Interviewer: The target is an actinomycete acetyltransferase of the GNAT family: MNDDSPFEFSTDPTRIDGARVHELIAHTYWAKDRPRGVMDAAIAGSRPYGVYRRDTGEQVAFARVVTDGVTFAWLADVVVDPGLRGQGVGKLLIAGVVADIEPLGLRRTLLATADAHGLYEQFGWVPVTERYKWMERPGRGASTPVGAPASAPGGAT

The starting minibinder is: SNAERITWREAARPYAEWRAAARKEGPDAALRVKVRYFVEDGEDYVRISYGKESETYVVEDEN

Co-folded model of the target and the binder:
Amino acid sequence: MNDDSPFEFSTDPTRIDGARVHELIAHTYWAKDRPRGVMDAAIAGSRPYGVYRRDTGEQVAFARVVTDGVTFAWLADVVVDPGLRGQGVGKLLIAGVVADIEPLGLRRTLLATADAHGLYEQFGWVPVTERYKWMERPGRGASTPVGAPASAPGGAT
Amino acid sequence: SNAERITWREAARPYAEWRAAARKEGPDAALRVKVRYFVEDGEDYVRISYGKESETYVVEDEN
Repeated sequence: MNDDSPFEFSTDPTRIDGARVHELIAHTYWAKDRPRGVMDAAIAGSRPYGVYRRDTGEQVAFARVVTDGVTFAWLADVVVDPGLRGQGVGKLLIAGVVADIEPLGLRRTLLATADAHGLYEQFGWVPVTERYKWMERPGRGASTPVGAPASAPGGAT
Repeated sequence: SNAERITWREAARPYAEWRAAARKEGPDAALRVKVRYFVEDGEDYVRISYGKESETYVVEDEN
């Protein structure tokens, strides 16, 4: 019997295609210049997630969650293949991430987004109401060129 | 379709429940819970499966 479902979500970290993820983030303003080795280290230090085409096995979406598993999390590097936007793949990805982290009972899961507020609000994210309580220390890496993106939209500012 | 209608936000709960049930068979069993997505007749579907068991939902945006 044919299962015609073209897309599959997975929490299995062994399915993450690092080369393909690096290619996907090249389409984002926040990570387009991120070296492959930095992306590999970021994946290794987080809970990675993917959506995959079932006919080819190609990874078409990625997200990662940075967490201690018990207090809070950051959702970062959410990306969907530009050719597949508007086809439910992004919603599948976020539904799967929420399902994986909700049982952890975290106090909060944070993200930053420039233009996807509606997507995340659909899954229960709300704007932070007491903004004065949140502070950042801007990065100044010695090897980072002036003007390069410093962080992922869901993980940092 | 006879499938239960849920929102995308609600879809996380049955997936988490299927994974929790699978973990009773062993810690790695949750990885064998499959979540798949397809479109049929203009509607979005999510199918959750484990072994021979499956459940299919029509998923919709929250308004």

Where do they meet?

Designer: The binder's first helix lies against the target's helical residues from K91 to D100, and F123. Its second strand pairs with the target strand at F7 and F9. These structures and all the binding outcomes are predictions, with no measured affinities behind them.

Interviewer: Binder A16 touches target A99, R36 forms salt bridges with target D3 and E8, and D61 forms one with target K91. Is binding predicted to improve with A16L, R36H and D61E?

Designer: No, it is far worse, with no reliable pose. Crowding at 16 or lost charge at 36 could contribute, but the substitutions cannot be separated.

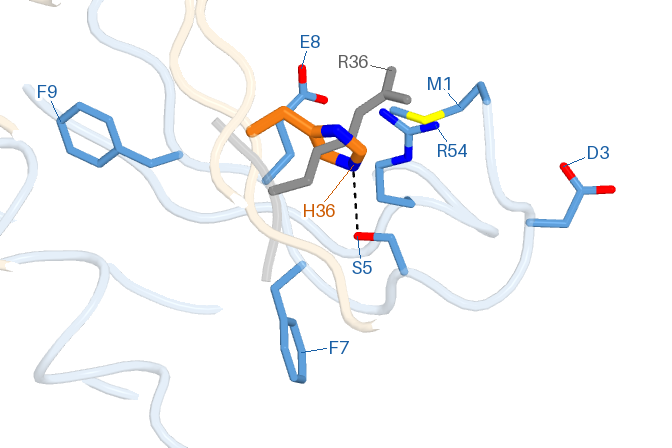
R36H near target D3, E8 and R54, with the old side chain gray, the new one orange and target residues blue. Only one of the repeated predictions is pictured each time, with dashes for its possible hydrogen bonds; the discussion ignores those that don't recur across predictions.

Interviewer: Suppose E4K and E55K are present, at positions with no steady target contact. Is this expected to be a poorer binder?

Designer: No, a better one, and it becomes the working design. Neither lysine gains a steady contact. The shift in overall charge may help, but that is a guess.

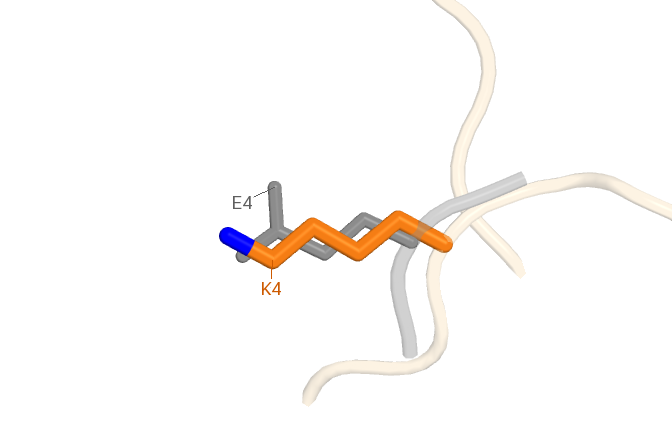
E4K, with no target residue close enough to draw.

Interviewer: Binder A12 nestles against target V98 and A99, while D61 meets target K91 and Q122. Where does the A12Y, D61Q mutant land in the predictions?

Designer: Far below the working design, without a dependable pose. Tyrosine may be too bulky and glutamine lacks the charge, so either could be responsible.

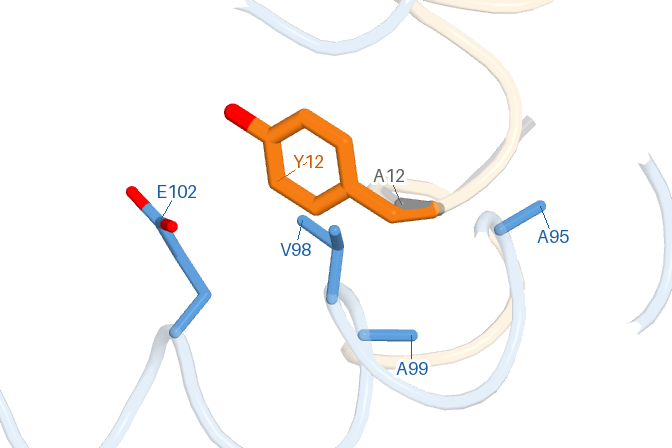
A12Y beside target A95, V98 and A99.

Interviewer: Binder R9 touches target F123, Y15 rests on target F9, G96 and A99, and R47 bonds to target D3 and S5. Do R9V, Y15F and R47K enhance predicted binding?

Designer: No, it is greatly diminished, and the pose is uncertain. Two substitutions look conservative, but they remove a hydroxyl and a guanidinium group. No single cause stands out.

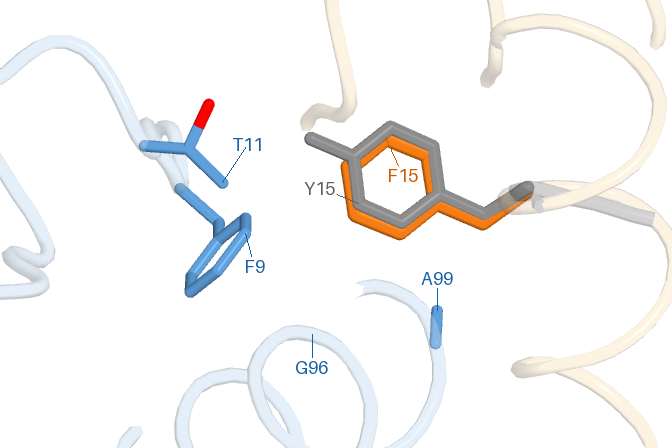
Y15F near target F9, T11, G96 and A99.

Interviewer: Binder W8 lies against target K91, L92 and F123. Is the modelled binding better with W8Q?

Designer: No, far worse, and no convincing pose emerges. Glutamine probably cannot replace the broad ring covering those side chains.

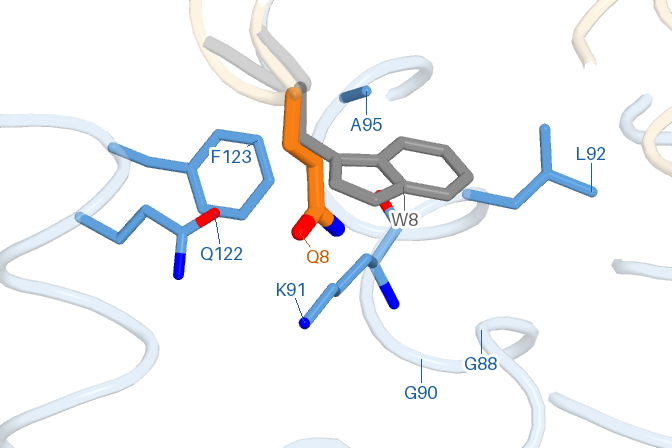
W8Q laid onto the earlier design's pose, near target K91, L92 and F123.

Interviewer: Binder F38 touches target S5 and P6. Suppose it carries F38A. Does predicted binding suffer?

Designer: No, it is about as good as before. Alanine keeps only S5, while binder R9 loses target F123 and R36 loses target S5. These contacts seem peripheral. The working design keeps F38.

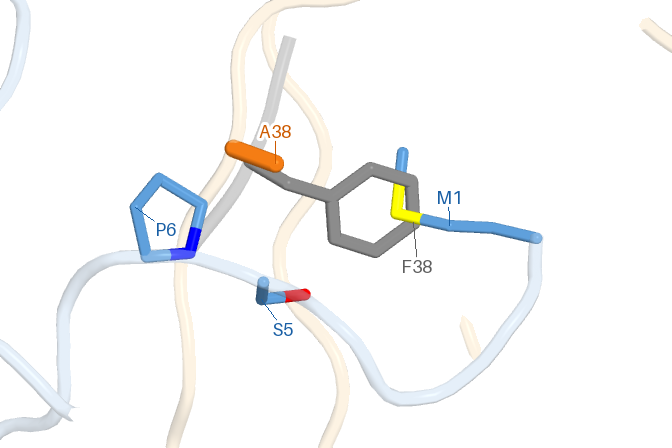
F38A beside target S5 and P6.

Interviewer: Binder R9 meets target F123 and K34 grazes target E8. Y37 pairs with target F7, touches Q87, G88 and L92, and hydrogen-bonds to the Q87 backbone. Where do R9V, K34A and Y37F together land?

Designer: Far below the working design, with no trustworthy pose predicted. Losing the tyrosine hydroxyl could matter, but R9V also appears in an earlier mutant that fares as badly.

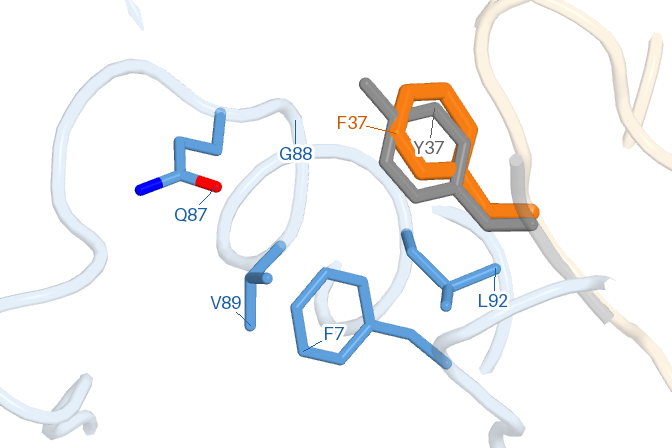
Y37F near target F7, Q87, G88 and L92.

Interviewer: Binder R19 hydrogen-bonds to target T11 and forms a salt bridge with D100, while binder D61 pairs with target K91. Is computed binding enhanced by R19Q and D61L?

Designer: No, it falls sharply and the pose is unresolved. Neither replacement can form a salt bridge, a plausible cause, though their shares are unknown.

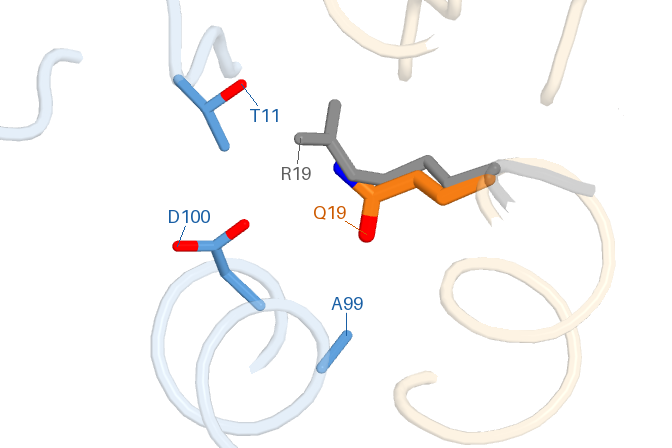
R19Q near target T11, A99 and D100.

Interviewer: Is binding predicted to be better with D61Q alone, at that contact with target K91 and Q122?

Designer: No, far worse, again without a reliable pose. Aspartate's charge and short reach probably suit the lysine. This substitution could account for the earlier A12Y, D61Q result, leaving A12Y unjudged.

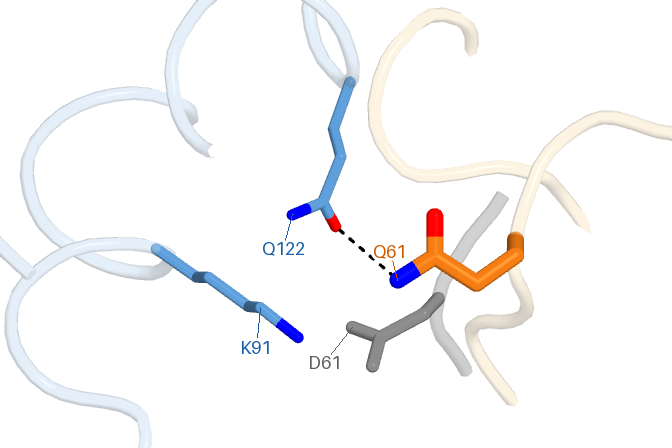
D61Q beside target K91 and Q122.

Interviewer: Binder V35 makes a backbone hydrogen bond with target F9. Suppose V35L is present. Is it a poorer binder in the model?

Designer: No, a better one, so L35 joins the working design. Leucine keeps the bond and adds packing against target F9 and L92. Its extra carbon likely fills space that valine leaves open.

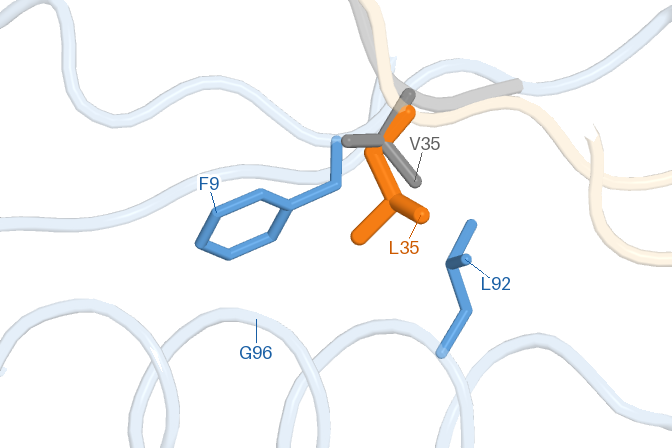
V35L near target F9, L92 and G96.

Interviewer: Binder W8 now covers target G88, K91, L92 and F123, and A12 touches target V98 and A99. Where is the W8L, A12D mutant predicted to land?

Designer: Far below the working design, with no credible pose. Leucine offers less surface than tryptophan, and aspartate puts charge against a nonpolar patch. Either might be enough.

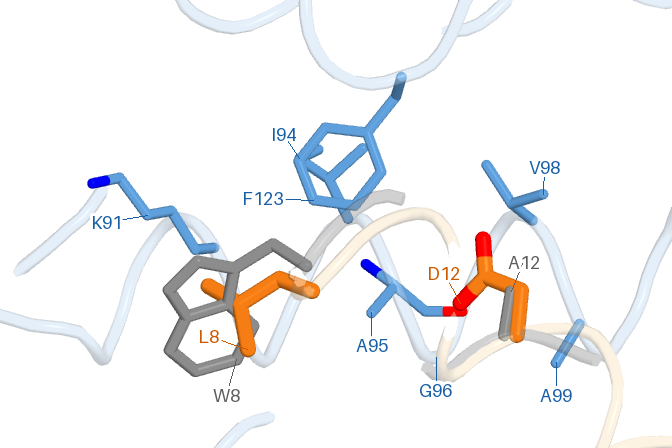
W8L and A12D laid onto the earlier design's pose, near target K91, V98, A99 and F123.

Interviewer: Binder K52 sits in a loop with no lasting target contact. Does K52G enhance predicted binding?

Designer: No, it is essentially unaltered. Glycine makes no steady contact either, which probably explains the tolerance. K52 stays.

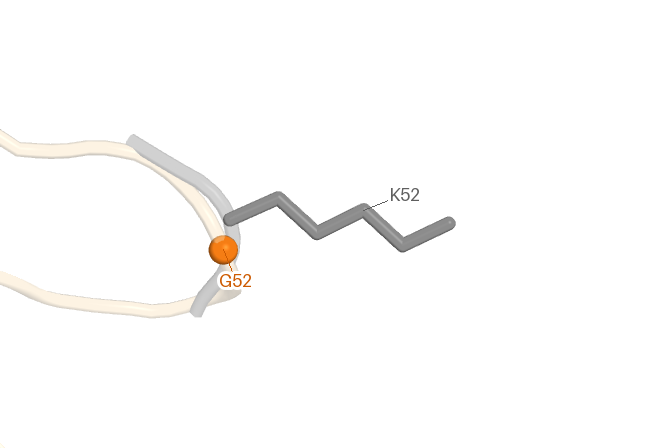
K52G, with no target residue near enough to show.

Interviewer: Binder L31 touches target D12. Y37 pairs with target F7, touches G88 and L92, and now hydrogen-bonds to the G88 backbone. Is binding expected to improve with L31E and Y37N?

Designer: No, it is far worse, although a pose survives. E31 still touches target D12, bringing like charges together. N37 retains target F7 and L92 but trades G88 for a bond to the Q87 backbone, and binder R36 gains target F7. Repulsion and the missing ring are both plausible causes.

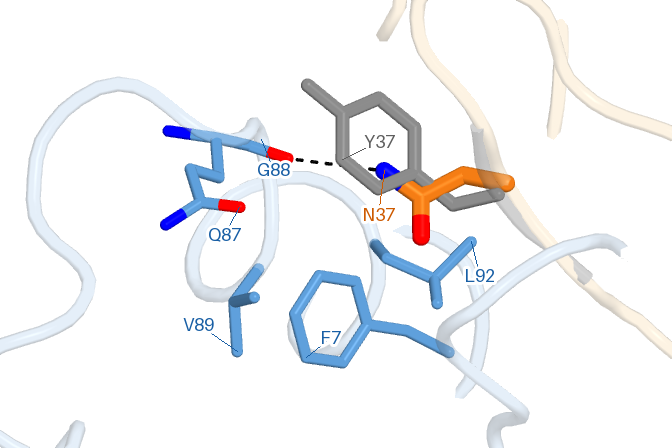
Y37N near target F7, Q87, G88 and L92.

Interviewer: Binder D61 holds target K91 and Q122, and E62 just brushes Q122. Suppose D61T and E62Y are present. Is predicted binding poorer?

Designer: Yes, poorer. Threonine only skims those two residues, and tyrosine finds no steady contact. The lost salt bridge is a likely factor, though the drop is smaller than with D61Q and E62Y's part is unknown.

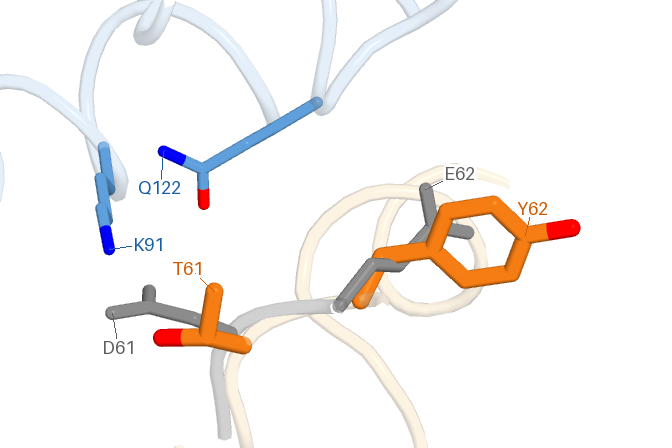
D61T and E62Y beside target K91 and Q122.

Interviewer: Binder L35 rests on target F9 and L92, while S54 has no steady contact. Where does the L35I, S54A mutant land in the model?

Designer: On par, so the working design stands. Isoleucine keeps leucine's contacts, suggesting either fills the space, and A54 stays clear of the target. Binder K34 comes near the like-charged target R15, and binder R47 loses its bond to target S5, with no evident net cost.

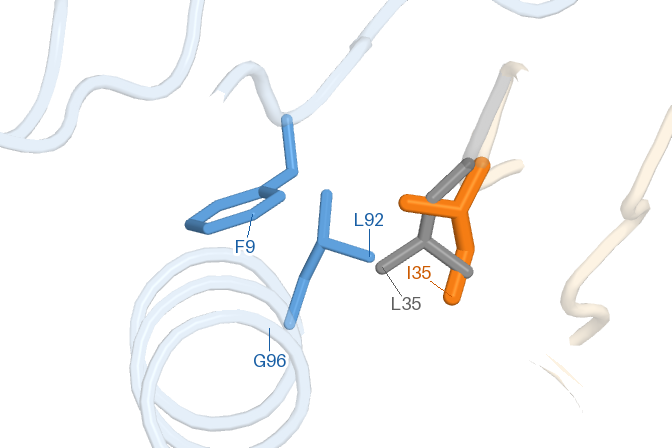
L35I near target F9, L92 and G96.

Interviewer: Binder P14, G26 and E40 all lack steady target contacts. Is predicted binding enhanced by P14A, G26S and E40K?

Designer: Yes, enhanced, and all three are kept. None gains a steady contact, and binder A12 loses target A99, so contacts do not explain it. Replacing proline may steady the helix, or added positive charge may help.

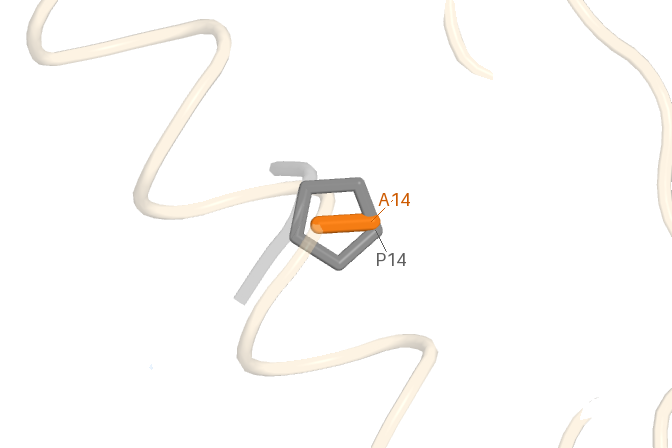
P14A, with no target residue within drawing range.

Interviewer: Which design is best overall?

Designer: That one, carrying E4K, P14A, G26S, V35L, E40K and E55K. It is predicted to bind far better than the start, with a confidently modelled interface: SNAKRITWREAARAYAEWRAAARKESPDAALRVKLRYFVKDGEDYVRISYGKESKTYVVEDEN

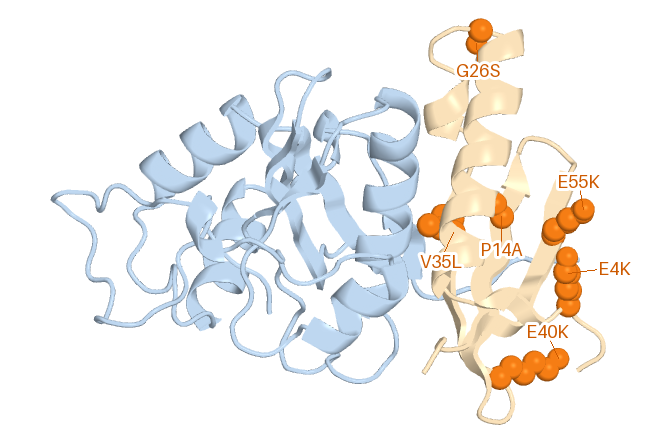
The final complex, with the target pale blue, the binder pale orange and side chains that differ from the start as orange spheres.

Interviewer: What does this target want from a binder?

Designer: The predictions favor tryptophan at binder position 8 over target K91, L92 and F123, and aspartate at 61 facing target K91. At 35, leucine or isoleucine reaches target F9 and L92 while the backbone pairs with the target strand. Single substitutions support all three positions.

Combined substitutions argue more tentatively for keeping binder Y15 and Y37, small residues at 12 and 16 against the target helix, R19 opposite target D100, and R36 and R47 by the target's acidic amino-terminal stretch. Positions 38 and 52 are forgiving, and replacing noncontacting glutamates with lysines accompanies two predicted gains. The things to avoid are shrinking the ring at 8, neutralizing 61 and, probably, placing acids against target D12 or the nonpolar patch at V98 and A99.